# Shaping a nanobody against a tRNA methyltransferase

Let us begin with an aspartate in a surface loop of the tRNA (guanine-N(1)-)-methyltransferase from Synechococcus sp. In the starting model, it offered its charged side chain to a lysine of our nanobody binder and its backbone to a tryptophan. All structures and binding effects here were predicted by computation, and none was measured in a laboratory.

The target sequence: MSSFRLDVVSLVPEVFDSLRGLGVIGRAFHAGIAELHTHNPRDYATDRYRKVDDEPYGGGAGMVLKPEPVFAAFEAIPVQPSRRVLLMTPQGKPLQQADLRRWATDYEQLVLLCGHYEGFDERIRSLADEEVSLGDFVLTGGELPAMTIINGTVRLRPGTVGTADSLVEESHSAGLLEHPHYTRPATFREMDVPAVLRSGDHGAIARWRAEQQKERTQLRRPDLWAQWQAEHPGNEG

The starting nanobody: QLQLVESGGGLVQAGGSMRLSCAASRNSPIRWMGWHRQAPGKQRELVAKIYSEFPLYADSVKGRFTISRDNTKNTVYLQMNSLKVEDTAVYYCAAYVRGSRYDYWGQGTQVTVSS

This is the structural model for those sequences.
Amino acid sequence: MSSFRLDVVSLVPEVFDSLRGLGVIGRAFHAGIAELHTHNPRDYATDRYRKVDDEPYGGGAGMVLKPEPVFAAFEAIPVQPSRRVLLMTPQGKPLQQADLRRWATDYEQLVLLCGHYEGFDERIRSLADEEVSLGDFVLTGGELPAMTIINGTVRLRPGTVGTADSLVEESHSAGLLEHPHYTRPATFREMDVPAVLRSGDHGAIARWRAEQQKERTQLRRPDLWAQWQAEHPGNEG
Amino acid sequence: QLQLVESGGGLVQAGGSMRLSCAASRNSPIRWMGWHRQAPGKQRELVAKIYSEFPLYADSVKGRFTISRDNTKNTVYLQMNSLKVEDTAVYYCAAYVRGSRYDYWGQGTQVTVSS
């Protein structure tokens, strides 16, 4: 299996160092399951003061990230055969689990462009294949969305998590929320583990877990429940 | 459902010129359109794409190829000048629609450059 390469363009590349110590993701980088590379547009600024932003044409408040340092940083990245370029912006499509699965399976390289979240030169958008957000809210920059994507895609690469079965049952894998989990002790502060989970009847456990997924989704996320029902007619809870 | 229809391929001598065009079947909110190519035994590679008025080119074609877009139509053109034998490939039109999860691809058109 080929390595999964992540290239991040960011004015604050040092924040991404924290991913190397982050549990299973850090182990994936150490084991060579994925590679993380950072590129700082400031290293490519050509003027004396190494400016990466400037005042907007037409006036307005704030500063705008210049295209030249970003393009230069981007162009310095080695290109792999199957590359996808993602721009972190509040104008982007809100991130979903299916996006993480697609990116983790269909590409050998992701390039993640980070900058001022709402203050970059429009021409920078021409580098991107897709624009991505975490949701309908504004951040200072694209670094946290990029870290989210790195975490979410790397954990899906073979060898990162213990077994493929744990990925099958997790929330959002089949459009439902995950079943509740219990571990020892059997009773905690007068709260008991459901008897079915202690029964050893693996068929009954599986049926109970499937029922719990439907009930929790229905109660907690009626929007996901409606979507699931549209995709599974006749399977009502 | 967006469909992309390519036209303009064929046989051309080295040093010659050729123009490809690609029309989208619907007025979808297309973010970018462009061209990729796949030579025999090689992986598909980006040739050029255009976002709004801003083109992006692969290094191998800079200065020789020009991508342009008809502002009133969802049609993209690739003008290929100073063609080389190594430009021989199947050329695919591609587009990304805003909010879509998947790219749209044409069926491809063969460009053959003879020496």

That aspartate was target D129, counting sequentially along each chain, with no antibody numbering scheme. Every change was made in the binder, and each round started from the running best.

## Round 1: R31→K/V97→P

In CDR1, binder R31 hydrogen-bonded to the backbone of target R125 and A128 and lay against E131 in a salt bridge. Binder V97, in CDR3, had no lasting contact. The variant underperformed the starting design in silico and could not be placed reliably. Lysine kept the charge but probably could not match arginine's hydrogen bonding, though proline may also have distorted CDR3.

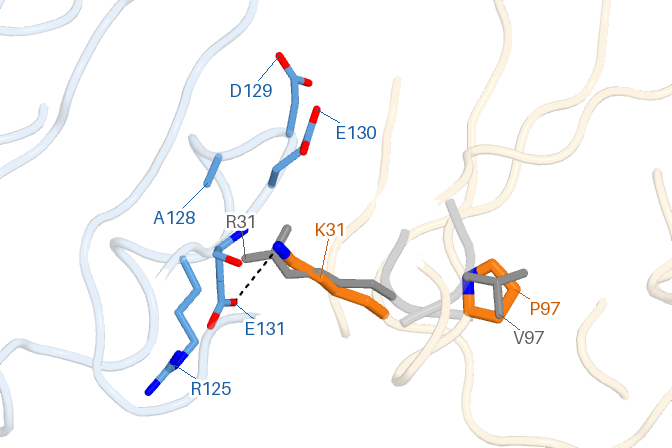
R31→K/V97→P near target R125, A128 and E131, with old side chains gray, new ones orange and target residues blue. In every panel, a dashed line is a polar contact in that particular model; some don't hold up in repeat predictions, and the text doesn't count them.

## Round 2: K49→Q/Y102→W

Binder K49, in CDR2, formed the salt bridge with target D129 and a hydrogen bond to the A128 backbone. Binder Y102, in CDR3, rested on target R102. The result was expected to be a much weaker binder. Its binding position was uncertain. Losing the charge facing D129 was a plausible cause, as was the bulk of tryptophan.

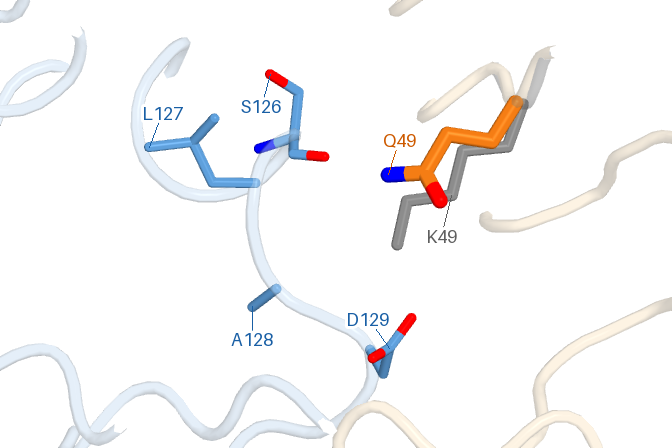
K49→Q, laid onto the earlier design's pose, near target A128 and D129.

## Round 3: D103→T

Binder D103, in CDR3, made a salt bridge with target R84. With threonine there, the design underperformed by a wide margin in silico. No dependable arrangement emerged, but this lone change suggested that a neutral hydroxyl could not replace the carboxylate facing that arginine.

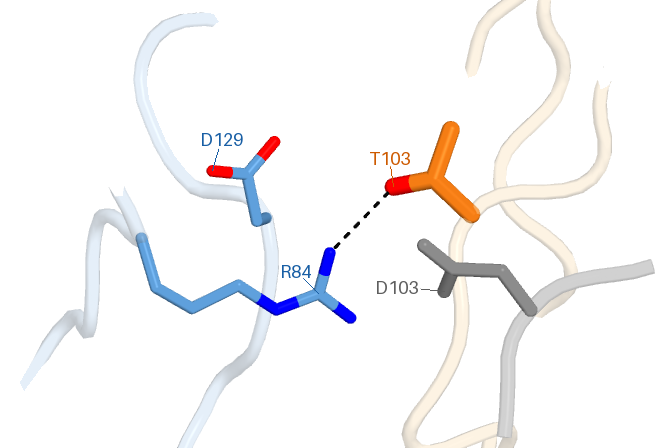
D103→T with target R84 and D129.

## Round 4: L56→I

Binder L56, in CDR2, only grazed target S126 and L127. Isoleucine was expected to give a far weaker binder. The complex could not be modelled with confidence, and such faint original contacts did not explain the loss. Branching next to the backbone may have fitted poorly.

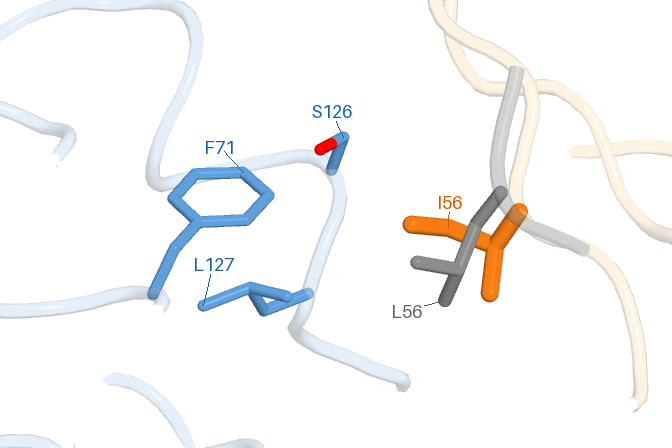
L56→I beside target F71, S126 and L127.

## Round 5: L56→Y/Y96→L

Binder L56, with its light touch on target S126 and L127, changed together with CDR3's Y96, which lay against target E130. This pair outperformed the starting design in silico and became the running best.

The new Y56 packed against target F74 and L127, while L96 just brushed target D129 and E130. Binder R101 also gained packing against target K93. The aromatic ring probably reached a hydrophobic patch that leucine and isoleucine could not, although neither change was tested alone.

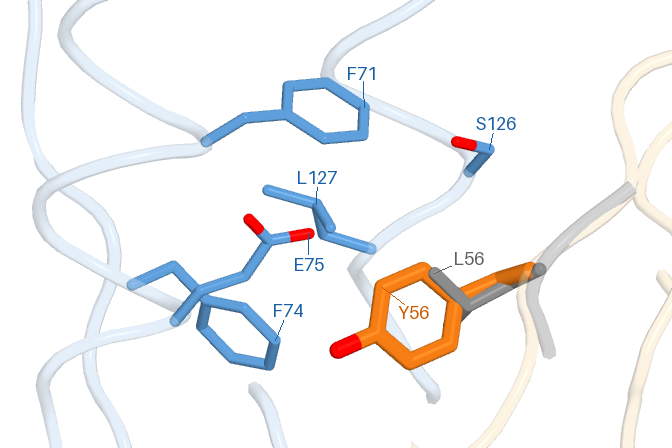
L56→Y near target F71, F74 and L127.

## Round 6: K49→Y/G99→E

Recall that binder K49 held target D129 and the A128 backbone. Binder G99, in CDR3, hydrogen-bonded through its own backbone to target K93. In silico, the variant heavily underperformed the running best, and its placement was unresolved. As with glutamine, the missing positive charge at 49 was a likely cause, though glutamate may have contributed.

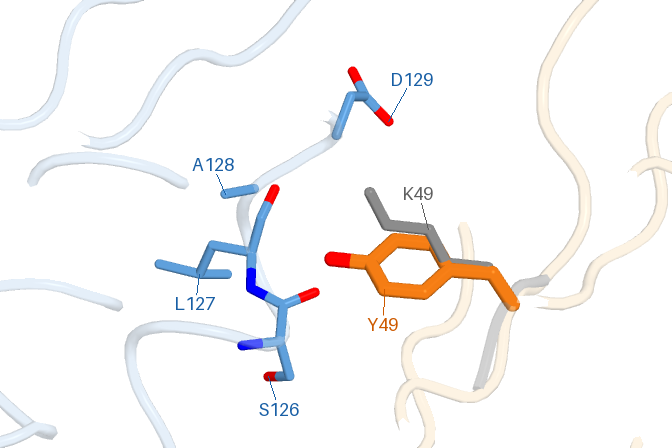
K49→Y, superimposed on the earlier design's pose, near target A128 and D129.

## Round 7: W32→Y/D103→T

Binder W32, in CDR1, hydrogen-bonded to the backbone of target D129, and binder D103 paired with target R84. Replacing both was expected to make a much weaker binder. No trustworthy pose was found. Because D103→T had already been costly alone, this round said little about tyrosine at 32.

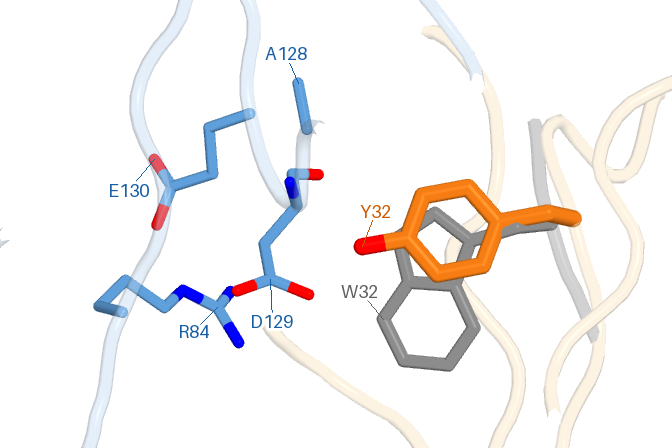
W32→Y, laid onto the earlier design's pose, near target R84 and D129.

## Round 8: Y51→K/G99→Q

In CDR2, binder Y51 hydrogen-bonded to target E122 and lay across R125 and S126. The backbone of binder G99 bonded to target K93. The variant underperformed severely in silico, leaving its contacts uncertain. Lysine might have paired with E122, but it lacked a flat ring and would have brought positive charge near R125. Glutamine's share remained unknown.

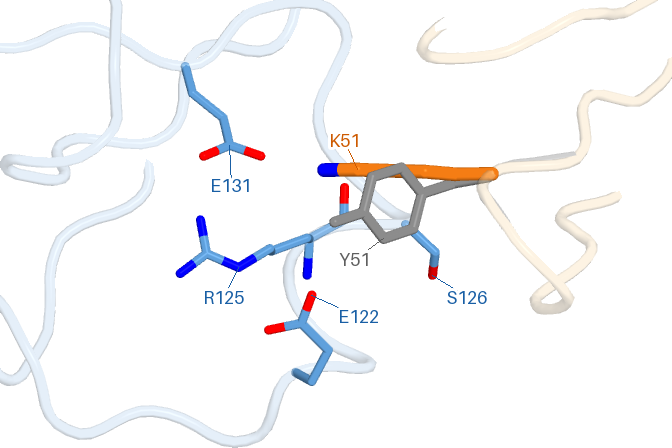
Y51→K, overlaid on the earlier design's pose, with target E122, R125 and S126.

## Round 9: F54→Y/G99→D

Binder F54, in CDR2, leaned on target R123, and binder G99 still had its backbone bond to target K93. This design was expected to be a stronger binder, and both changes were carried forward.

Y54 and binder D99 kept those same contacts, while binder S100 gained a backbone hydrogen bond to target K93. Aspartate may have settled the loop beside that positive residue, but its effect could not be separated from tyrosine's.

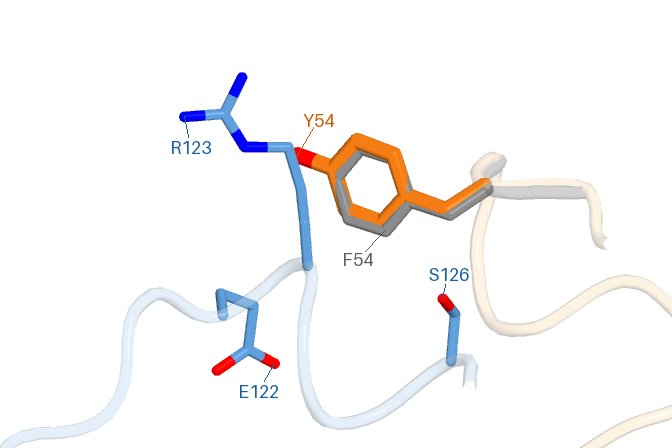
F54→Y beside target E122, R123 and S126.

## Round 10: V97→L

Binder V97 had no persistent partner on the target. Leucine outperformed it in silico and joined the running best. L97 made only glancing contact with target K93, and binder D99 lost its backbone bond to that lysine, so the contacts did not account for the gain.

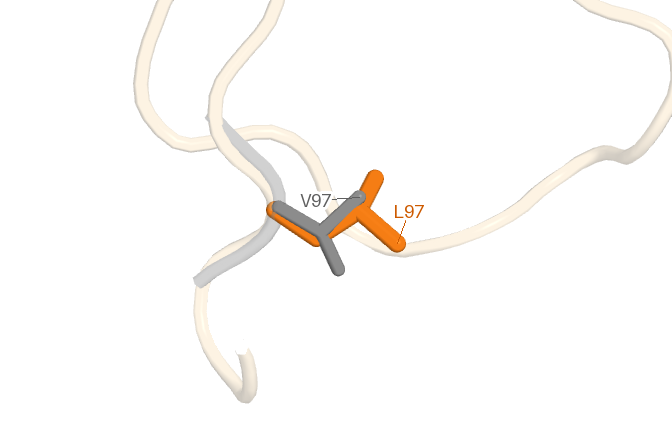
V97→L, with no target residue near enough to be drawn.

## Round 11: R31→T

We return to binder R31, which bridged to target E131 and bonded to the backbone of R125 and A128. The threonine version was expected to be a weaker binder. T31 made no stable contact, presumably because a short, neutral side chain could neither reach that backbone nor pair with the glutamate.

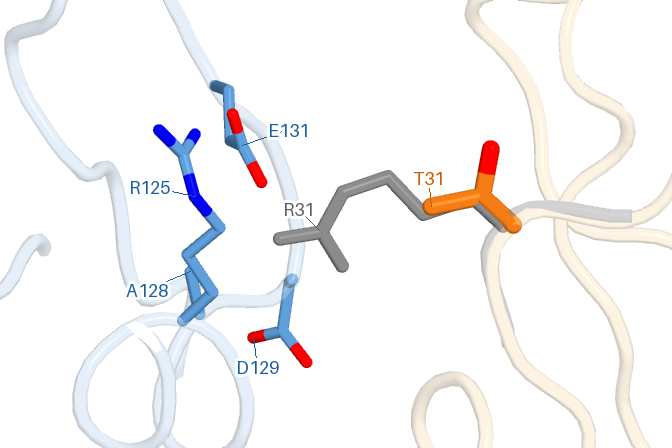
R31→T with target R125, A128 and E131.

## Round 12: L96→I/R101→I

Binder L96 skimmed target D129 and E130. Binder R101, in CDR3, lay against target K93, Q96 and D99, formed a salt bridge with that aspartate and hydrogen-bonded to the P94 backbone. Its own backbone bonded to target R102.

The double change greatly underperformed in silico and gave no reliable complex. Isoleucine could supply neither arginine's charge nor its side-chain hydrogen bonding, which probably mattered, though branching at 96 may also have hurt.

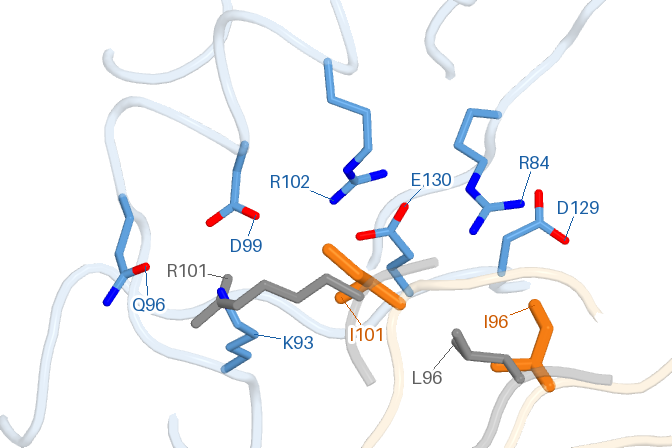
L96→I/R101→I near target K93, Q96, D99, D129 and E130.

## Round 13: R31→K/Y54→F

Binder R31 engaged target E131 and the backbone of R125 and A128, while binder Y54 rested against target R123. A far weaker binder was expected from these changes.

K31 kept the packing and salt bridge with E131 but lost the backbone bonds, and F54 still met R123. Charge alone therefore seemed insufficient at 31. Yet the loss exceeded that with threonine, so removing the hydroxyl at 54 may have counted too.

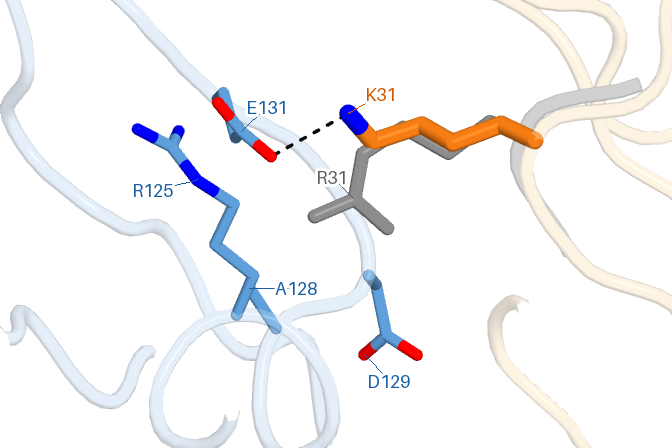
R31→K beside target R125, A128 and E131.

## Round 14: L96→Y/R101→K

Binder L96 lightly touched target D129 and E130, and binder R101 held its network around target K93, P94, Q96, D99 and R102. In silico, this variant underperformed the running best substantially.

Y96 packed against target E130 and hydrogen-bonded to it, but binder W32 lost its packing against target D129. K101 retained the salt bridge and the bond to R102, yet gave up the packing and the P94 bond, and put like charge near target K93. Arginine's shape probably mattered beyond its charge, although tyrosine may also have disturbed W32.

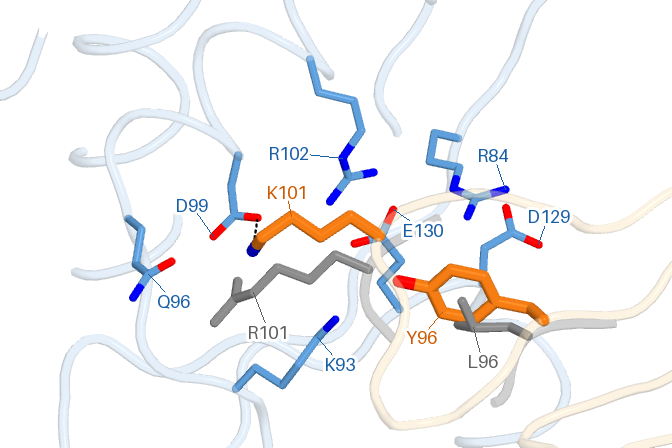
L96→Y/R101→K with target K93, D99, R102, D129 and E130.

## Round 15: Y56→R/S100→V

In the running best, binder Y56 now sat against target F71 and L127, and binder S100 bonded through its backbone to target K93. The variant underperformed in silico.

V100 preserved that bond, and binder R31 gained one to the backbone of target D129. R56 packed against target S126 and L127, but lost F71 and approached the positive R83. Lost aromatic packing and charge repulsion seemed the likeliest causes, though valine was not tested separately.

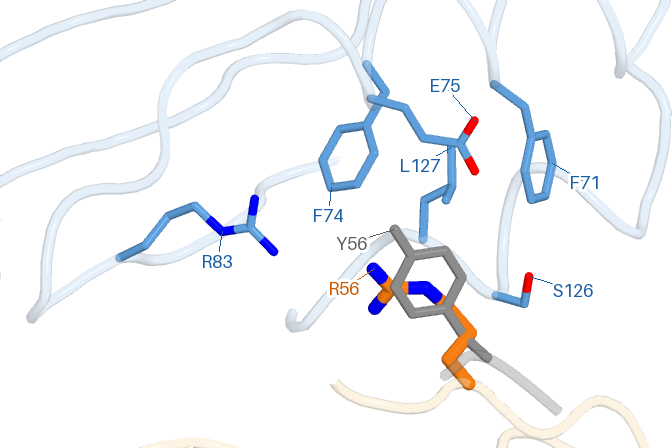
Y56→R near target F71, R83, S126 and L127.

## Round 16: Y51→H

Binder Y51 hydrogen-bonded to target E122 and covered R125 and S126. With histidine, the design was expected to be a much weaker binder.

H51 kept the packing but lost the E122 bond. Binder R31 also lost its bond to the backbone of target R125, while binder D99 regained its own to target K93. Taken with the lysine variant, this suggested that the position needed both a ring and tyrosine's far-reaching hydroxyl.

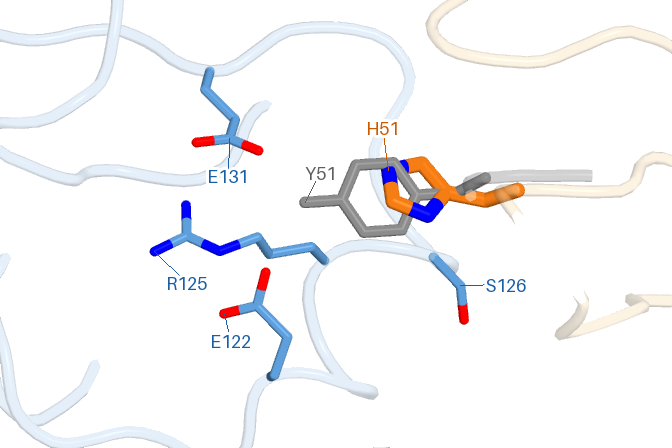
Y51→H with target E122, R125 and S126.

## What this target wants from a binder

The best design overall came from round 10. It carried F54→Y/L56→Y/Y96→L/V97→L/G99→D and far outperformed the start in silico, with an interface predicted at moderate confidence.

Its sequence: QLQLVESGGGLVQAGGSMRLSCAASRNSPIRWMGWHRQAPGKQRELVAKIYSEYPYYADSVKGRFTISRDNTKNTVYLQMNSLKVEDTAVYYCAALLRDSRYDYWGQGTQVTVSS

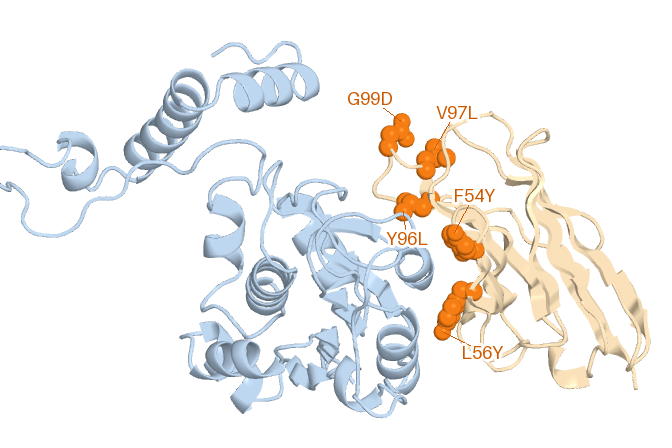
The whole final complex, with the target pale blue, the binder pale orange and side chains that differ from the start as orange spheres.

So what should we take away? The predictions favored matched charges backed by hydrogen bonds. That meant arginine at binder 31 for target E131 and the nearby backbone, lysine at 49 for target D129, arginine at 101 for target D99 and its neighbors, and aspartate at 103 for target R84. Single changes supported positions 31 and 103, while the case for 49 and 101 rested on paired ones.

They also favored tyrosines in CDR2: at 51 to reach target E122 and, less certainly, at 54 against target R123 and at 56 on the hydrophobic patch around target F71, F74 and L127. Binder W32 and Y102 kept their contacts with target D129 and R102, respectively, but were never changed alone. In CDR3, leucine was preferred to valine at 97, the backbone held target K93, and leucine at 96 and aspartate at 99 each arrived as part of a favorable pair.

The predictions argued against neutralizing those salt bridges, treating lysine as a substitute for the interface arginines, shortening the side chain at 51, or putting isoleucine or a positive charge at 56.